# Designing an antibody Fv against a DUF538 family protein

The target is a DUF538 family protein from Pentapetalae.

Target sequence: MQKPLPELLKDYDLAVGIFPRDATNYEFNEETGKLTVYIPSICEVGYKDSSVLRFSTTVTGYLEKGKLADIDGMKTKVMIWVKVSCISADGGKLHFTAGMKKNQE

Starting Fv, numbered sequentially along each chain: VH: EVQLVESGGGLVQPGRSLTLSCGASGFTFSDYPMHWVRQAPGKGLEWVSGIDEDGDSTGYADSVKGRFIISRDNAKNSLYLHMRSLTAEDTALYYCAKYVYIDASTGSMDIYWGQGTLVTVSS VL: QSVLTQPPSVSAAPGQKVAISCSGSTSLNDLYAFSWYQQFPGTAPKLLLYDNNKRPSGIPDRFSGSKSGTSATLGITGLQTGDEAVYFCSTIDAKRNTWLFGGGTKLTVL

In silico complex, binder last:
């Protein structure tokens, strides 16, 4: 029997409330870290800091301690909807990375 | 090296239309949201419009909504701004801007800017 | 209508320090973190600070920033003649879904 997704995320030091409550169906490869989350329909989740995430029906990424990396199927709205590439936990707060940092150098 | 080259500006009469272009190089254009930002003479910067990586999501400032259309052609590494019903208040230097989120939950952004193309709307 | 207000100009001597304010209206109660840009004449703006107080690589630590409520402050110490430029703040109004810029502050180093 597969553990609930919030408990899996907690084992990796991520917040239990990242995904919609009805995102109960997932595949996780412990060897590679690949996580695939199935969501019944496209939906949006708001957070206390006024940020919002939009989820497609399939969200993929690589789960590691404190981090979900190389995400596909997740967007956040900042004037427009932009792709989220990474979610990380730092000091009890979630950080969403959208776009690429390479051009800051 | 990131390069953004705007073109298509010029002198136009009020009520006319104009299309601005921005050619991009030095990065994978299709990976990045793009924006238009303008600066009227002697004024500060004003966000005009934005478009996501795929062109599926667009946004507009209230001052241009319904008159301006942003678009992109990822095969040509090009960003466009189609401007209709121009008024003197649209006179500005128009910048093409590539932005990169550093932390989307805080809204912090780094932006690479072109040199701009001047649009003058005057009789 | 969202507005970020900056003084039009500030000045100080080389080696001194300045603070440049960026004041949001008290009706702006849902702002994202502030960024600051440096713009030399005839050039595109350059990111100076992000996330209120963080410096990109290559920006010296004599540039600092802070946020208090709907307002932000850019601090510059050890002023150099090469710091003479226009400085403007920027943030996002999450409620109105728009990108706000300050009007800019011209720094003169005398």
């Amino acid at each position: 029997m597969q553990k609930p997704l919030p408990e899996l995320l907690k084992d990796y030091d991520l917040a239990v409330g990242i995904f919609p409550r009805d995102a109960t169906n997932y595949e996780f490869n412990e060897e590679t870290g690949k996580l695939t989350v199935y969501i019944p329909s496209i939906c949006e989740v708001g957070y206390k800091d006024s940020s919002v995430l939009r989820f497609s029906t399939t969200v993929t990424g690589y789960l590691e301690k404190g981090k979900l990396a190389d995400i596909d199927g997740m967007k956040t709205k900042v004037m427009i909807w932009v792709k989220v590439s990474c979610i990380s936990a730092d000091g009890g707060k979630l950080h969403f990375t959208a776009g690429m940092k390479k051009n800051q150098e | 090296e990131v390069q953004l080259v705007e073109s298509g500006g010029g002198l136009v009469q009020p009520g006319r239309s104009l299309t601005l272009s921005c050619g991009a190089s030095g990065f994978t254009f299709s990976d990045y949201p793009m924006h238009w930002v303008r600066q009227a003479p002697g004024k500060g910067l004003e966000w005009v419009s934005g478009i996501d990586e795929d062109g599926d999501s667009t946004g507009y400032a209230d001052s241009v909504k319904g008159r301006f259309i942003i678009s992109r052609d990822n095969a040509k590494n090009s960003l466009y701004l189609h401007m209709r019903s121009l008024t003197a208040e649209d006179t500005a230097l128009y910048y093409c801007a590539k932005y990169v989120y550093i932390d989307a939950s805080t809204g912090s952004m780094d932006i690479y800017w072109g040199q701009g193309t001047l649009v003058t709307v005057s009789s | 209508q969202s507005v970020l207000t900056q003084p039009p100009s500030v000045s100080a001597a080389p080696g001194q320090k300045v603070a440049i304010s960026c004041s949001g209206s008290t009706s702006l109660n849902d702002l994202y973190a502030f960024s600051w840009y440096q713009q030399f004449p005839g050039t595109a703006p350059k990111l100076l600070l992000y996330d209120n107080n963080k410096r990109p690589s290559g920006i010296p630590d004599r540039f600092s920033g802070s946020k208090s409520g709907t307002s932000a402050t850019l601090g510059i110490t050890g002023l150099q003649t090469g710091d003479e430029a226009v400085y403007f703040c920027s943030t996002i109004d999450a409620k109105r879904n728009t990108w706000l810029f300050g009007g800019g502050t011209k720094l003169t180093v005398l």

All structures and binding effects described here are computed predictions, not experimental measurements.

## 1. Heavy G59T + heavy Y101T

What does threonine do at these CDR-H2 and CDR-H3 positions?

Prediction: The variant underperforms the starting design in silico. Heavy Thr59 packs against target Ile80, but heavy Thr101 keeps only target Ala98, losing tyrosine's packing on Val78 and Val82 and its hydrogen bond to the Val78 backbone. Threonine may be too short for this hydrophobic patch, though either swap could contribute.

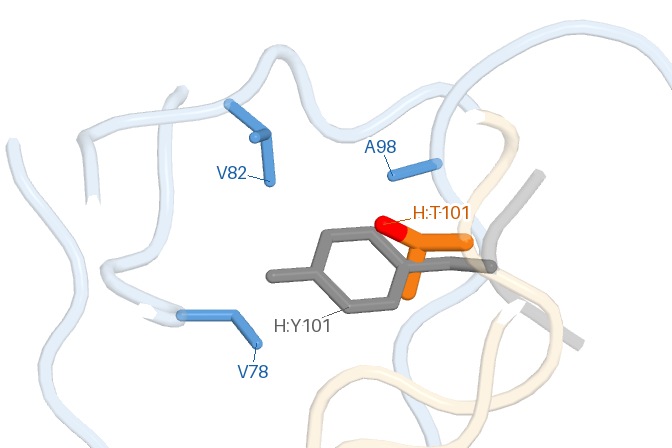
Heavy Y101T beside target Val78, Val82 and Ala98, with the old side chain gray, the new one orange and target residues blue. Here and below, any dashes link polar atoms that lie close in one sampled model; the description keeps to bonds found in a majority of the models.

## 2. Heavy S57R

How does arginine fare in CDR-H2?

Prediction: The modelled interaction gets weaker. Heavy Arg57 still touches target Trp81 but lacks serine's hydrogen bond to its backbone. It also sits near target Arg54, so repulsion between like charges is a likely cause.

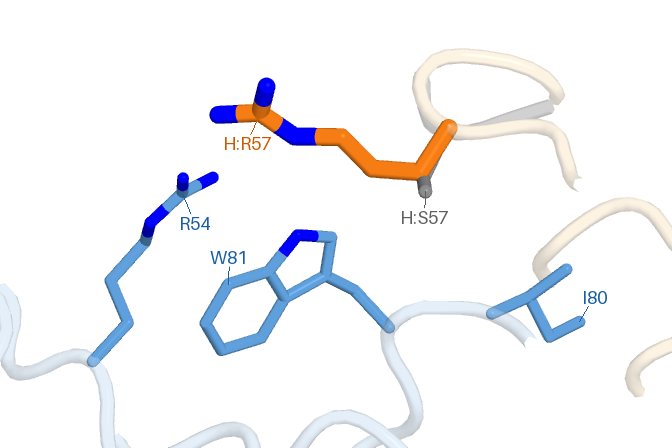
Heavy S57R with target Arg54, Ile80 and Trp81.

## 3. Light W99Q

What happens when glutamine replaces a CDR-L3 tryptophan?

Prediction: This variant outperforms the start in silico and becomes the current lead. Both side chains rest against target Met79. Elsewhere, heavy Asp103 and light Tyr32 gain hydrogen bonds to the backbones of target Phe96 and Lys77, respectively, and heavy Asp31 meets target Lys101. The slimmer side chain may let the loops settle better.

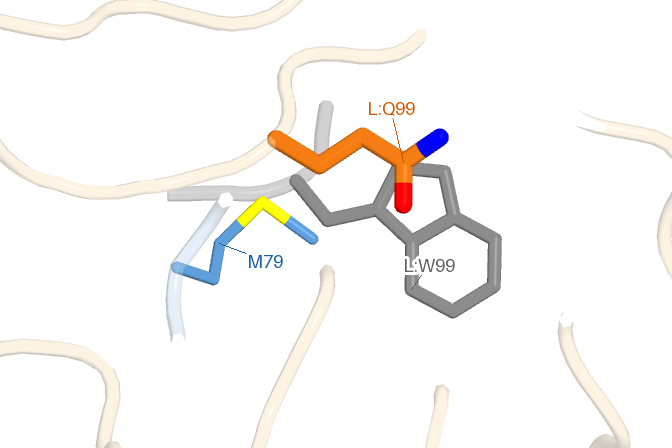
Light W99Q with target Met79.

## 4. Heavy T28Q + heavy S57Y

What comes of glutamine in CDR-H1 and tyrosine in CDR-H2?

Prediction: The modelled interaction is about unchanged, so the current lead stays. Heavy position 28 has no lasting contact either way. Heavy Tyr57 trades serine's bond to target Trp81 for one to Arg54, and packs against Arg54, Lys75 and Trp81. Light Tyr32 loses its bond to target Lys77, so gains and losses may cancel.

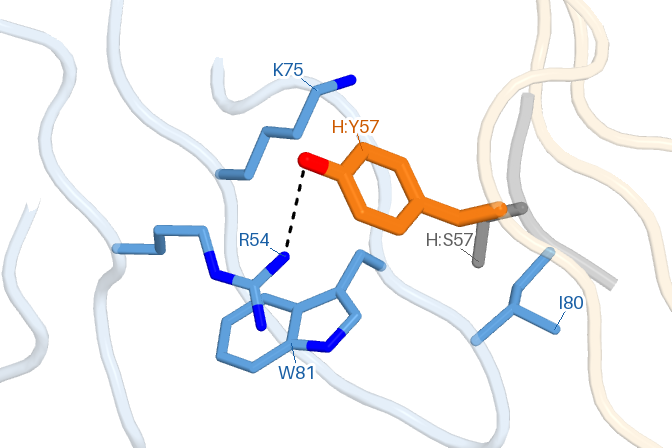
Heavy S57Y with target Arg54, Lys75, Ile80 and Trp81.

## 5. Heavy Y32S + light Y32F

What follows from changing a tyrosine in each chain's first CDR?

Prediction: The modelled interaction gets stronger, and both swaps enter the current lead. Heavy Ser32 gives up tyrosine's packing on target Met100. Light Phe32, lacking the hydroxyl, loses the bond to the target Lys77 backbone and only grazes Lys77 and Val78. These losses do not explain the gain, and neither swap is tested alone.

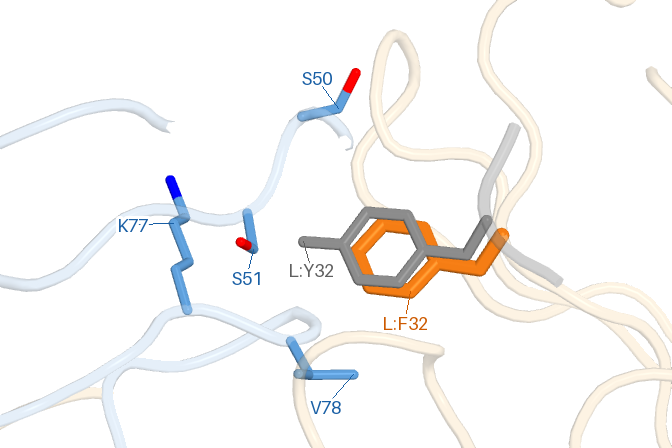
Light Y32F with target Ser50, Ser51, Lys77 and Val78.

## 6. Heavy S57V

How does valine compare with serine in CDR-H2?

Prediction: The variant roughly ties the current lead in silico and is not kept. Heavy Val57 exchanges the hydrogen bond to target Trp81 for hydrophobic contact with both Ile80 and Trp81. That bond appears replaceable, which supports charge as the problem with arginine.

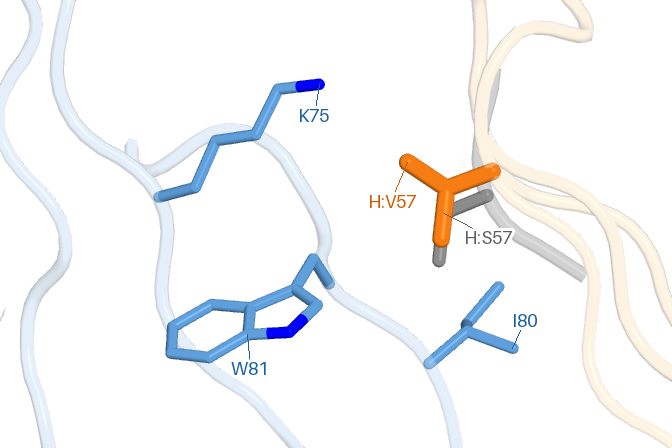
Heavy S57V with target Lys75, Ile80 and Trp81.

## 7. Heavy G50R + heavy G59L

What if two CDR-H2 glycines acquire side chains?

Prediction: The variant underperforms by a wide margin in silico, and no reliable binding arrangement emerges. In the current lead, both glycines skim target Ile80, and heavy Gly59 also skims Met79. Bulky replacements may crowd this loop, but the uncertain structure cannot show which swap matters.

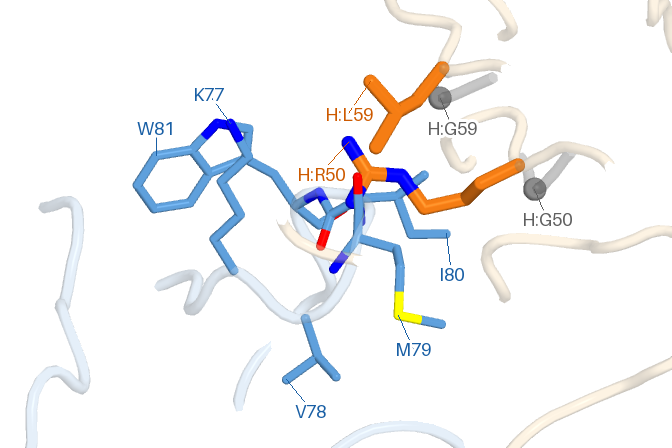
Heavy G50R + heavy G59L laid onto the current lead's pose, with target Lys77 through Trp81.

## 8. Heavy D54S + light D30N

What is the effect of neutralizing aspartates in CDR-H2 and CDR-L1?

Prediction: Modelled binding holds about level, and the current lead stands. Heavy Ser54 loses aspartate's salt bridge to target Lys83, while light Asn30 turns a glancing contact with target Ser50 into a hydrogen bond. The bridge may be dispensable, or the new bond may compensate.

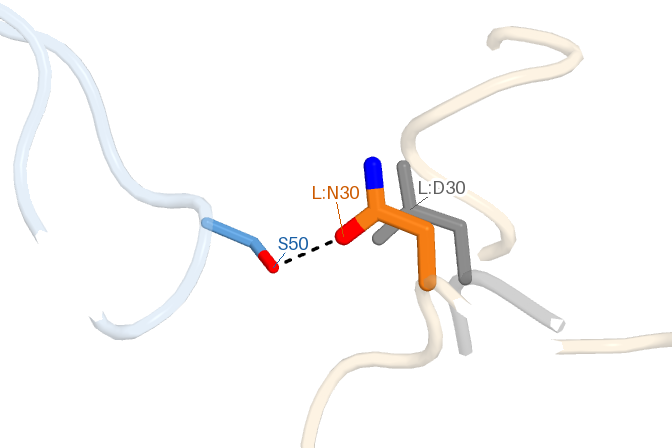
Light D30N with target Ser50.

## 9. Heavy Y101L + light N97D

How do leucine in CDR-H3 and aspartate in CDR-L3 fare together?

Prediction: The modelled interaction weakens. Heavy Leu101 retains target Val78 and Ala98, but loses Val82 and the backbone hydrogen bond that Tyr101 makes with Ala98 in the current lead. Light Asp97 abandons asparagine's packing and backbone bond at target Met79 for a salt bridge with Lys77, which apparently cannot cover the losses.

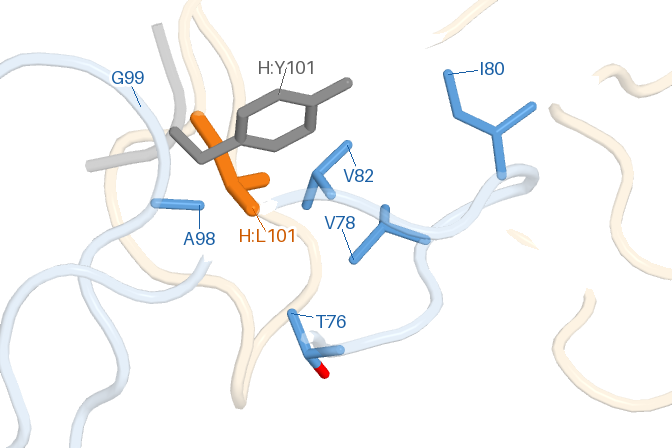
Heavy Y101L with target Val78, Val82, Ala98 and their neighbours.

## 10. Heavy Y101N + light N97H

What about asparagine and histidine at those same positions?

Prediction: The modelled interaction gets much weaker. Heavy Asn101 touches only target Ala98, while light His97 leaves target Met79 for Lys77 and the Val78 backbone. The binder shifts, and the salt bridge from heavy Asp54 to target Lys83 breaks. A small polar residue probably suits the valine patch poorly, although histidine may share responsibility.

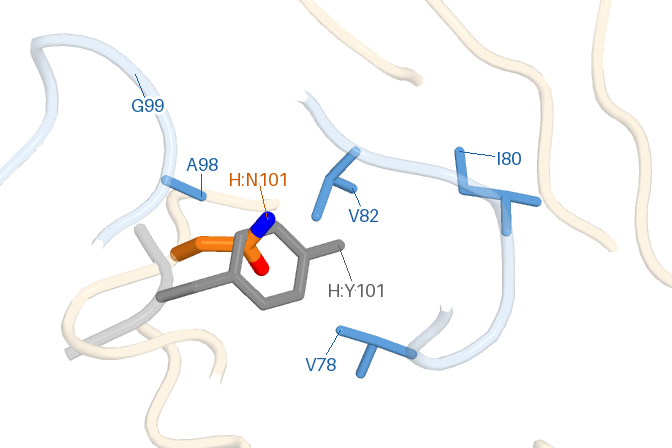
Heavy Y101N with target Val78, Val82, Ala98 and their neighbours.

## 11. Heavy A104V + heavy S105G

What happens when one CDR-H3 residue grows and the next shrinks?

Prediction: The variant underperforms the current lead in silico. Heavy Val104 reaches beyond target Phe96 to Thr76, Val82, Thr97 and Ala98, but loses alanine's backbone bond to Phe96. Heavy Gly105 now bonds there, giving up serine's Phe96 packing and bond to the target Leu94 backbone. The binder shifts, suggesting that this pair disturbs the loop's fit along the strand.

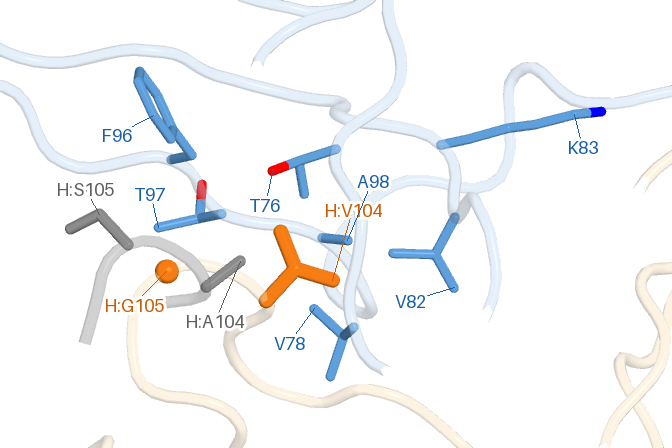
Heavy A104V + heavy S105G with target Thr76, Val82, Phe96, Thr97 and Ala98.

## 12. Heavy S57V + heavy M109A

How does the CDR-H2 valine behave alongside alanine in CDR-H3?

Prediction: This pair outperforms the current lead in silico and replaces it. Heavy Val57 again covers target Ile80 and Trp81. Heavy Met109 only brushed target Val78, and alanine makes no lasting contact. Light Asn97 moves from target Met79 to a hydrogen bond with Lys77. Since S57V alone is neutral, the gain points to M109A, by itself or with valine, perhaps through easier loop packing.

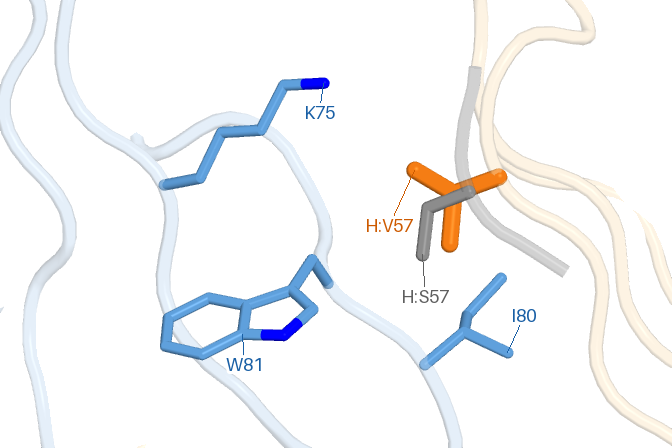
Heavy S57V with target Lys75, Ile80 and Trp81.

## 13. Heavy A104I

What does isoleucine do in the middle of CDR-H3?

Prediction: The modelled interaction becomes far weaker. Heavy Ile104 keeps alanine's packing and backbone bond with target Phe96 and adds Thr76, Val78, Val82 and Ala98. However, heavy Glu53 and Lys98 lose their bonds to the backbones of target Lys83 and Gly99. The extra bulk may wedge other contacts apart.

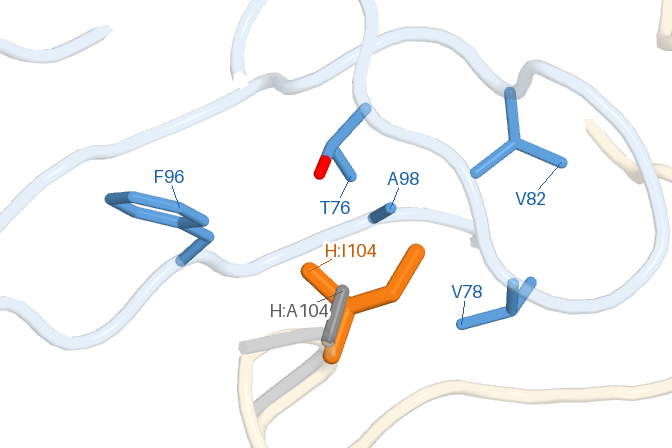
Heavy A104I with target Thr76, Val78, Val82, Phe96 and Ala98.

## 14. Heavy S32T + heavy Y101T

How does threonine fare in CDR-H1 and CDR-H3 together?

Prediction: In silico, the variant underperforms severely. Heavy Thr32 loses serine's faint contact with target Gly99. Heavy Thr101 still touches target Ala98 but loses the backbone bond there, along with Val78 and Val82. Every variant lacking Tyr101 falls behind, suggesting that its ring matters, though each carries a second swap.

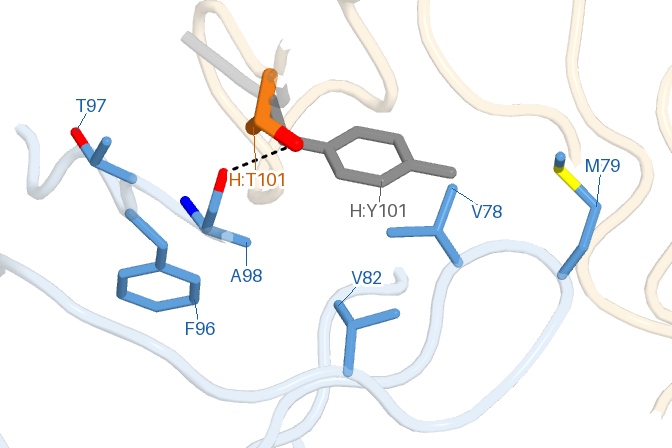
Heavy Y101T with target Val78, Val82, Ala98 and their neighbours.

## 15. Heavy D103F

What if phenylalanine replaces this CDR-H3 aspartate?

Prediction: The modelled interaction gets weaker. Heavy Asp103 hydrogen-bonds to target His95 and the Phe96 backbone. Phenylalanine lies against target Lys93 and His95, but its ring cannot supply those bonds, which probably explains the decline.

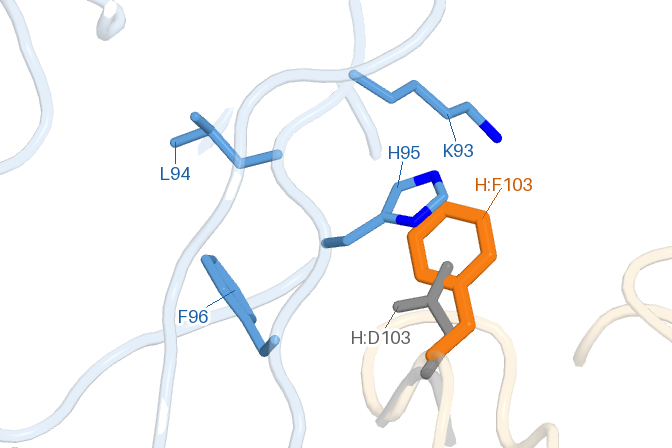
Heavy D103F with target Lys93, Leu94, His95 and Phe96.

## The final design and what the target favors

Variant 12 is the overall best, combining heavy Y32S + S57V + M109A with light Y32F + W99Q. It far outperforms the start in silico, and its interface is predicted with confidence.

Final sequence: VH: EVQLVESGGGLVQPGRSLTLSCGASGFTFSDSPMHWVRQAPGKGLEWVSGIDEDGDVTGYADSVKGRFIISRDNAKNSLYLHMRSLTAEDTALYYCAKYVYIDASTGSADIYWGQGTLVTVSS VL: QSVLTQPPSVSAAPGQKVAISCSGSTSLNDLFAFSWYQQFPGTAPKLLLYDNNKRPSGIPDRFSGSKSGTSATLGITGLQTGDEAVYFCSTIDAKRNTQLFGGGTKLTVL

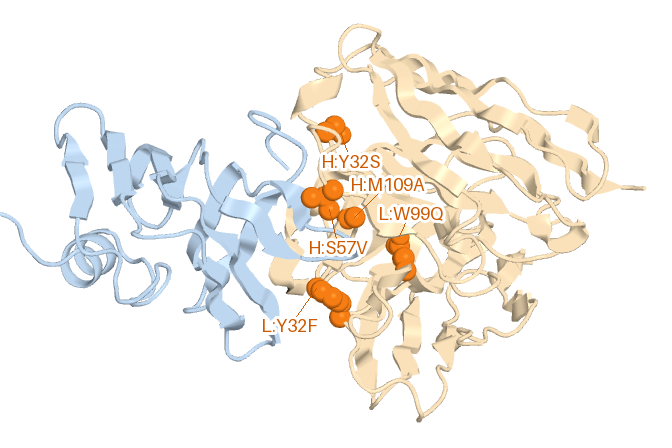
The final complex, with the target pale blue, the binder pale orange and side chains that differ from the start as orange spheres.

The predictions favor a CDR-H3 that fits closely along the target strand from His95 to Ala98. That means keeping tyrosine at heavy 101 to span target Val78, Val82 and Ala98, a hydrogen-bonding aspartate at heavy 103, and a small alanine at heavy 104 against target Phe96.

Target Met79 is enclosed by heavy Trp47 and Tyr99 and light Ile92 and Gln99, with glutamine preferred to tryptophan at that last position. Heavy 57 tolerates varied uncharged residues beside target Trp81, and alanine is favored at heavy 109 when paired with Val57. Heavy Asp52 and Asp54 pair with target Lys75 and Lys83, though neither bridge is shown to be essential.

The models argue against positive charge near target Arg54, bulky replacements for heavy Gly50 and Gly59 together, larger branched residues at heavy 104, and trading away Tyr101 or Asp103. Added contact alone is a poor guide to predicted binding here, since every improving variant makes a side chain smaller.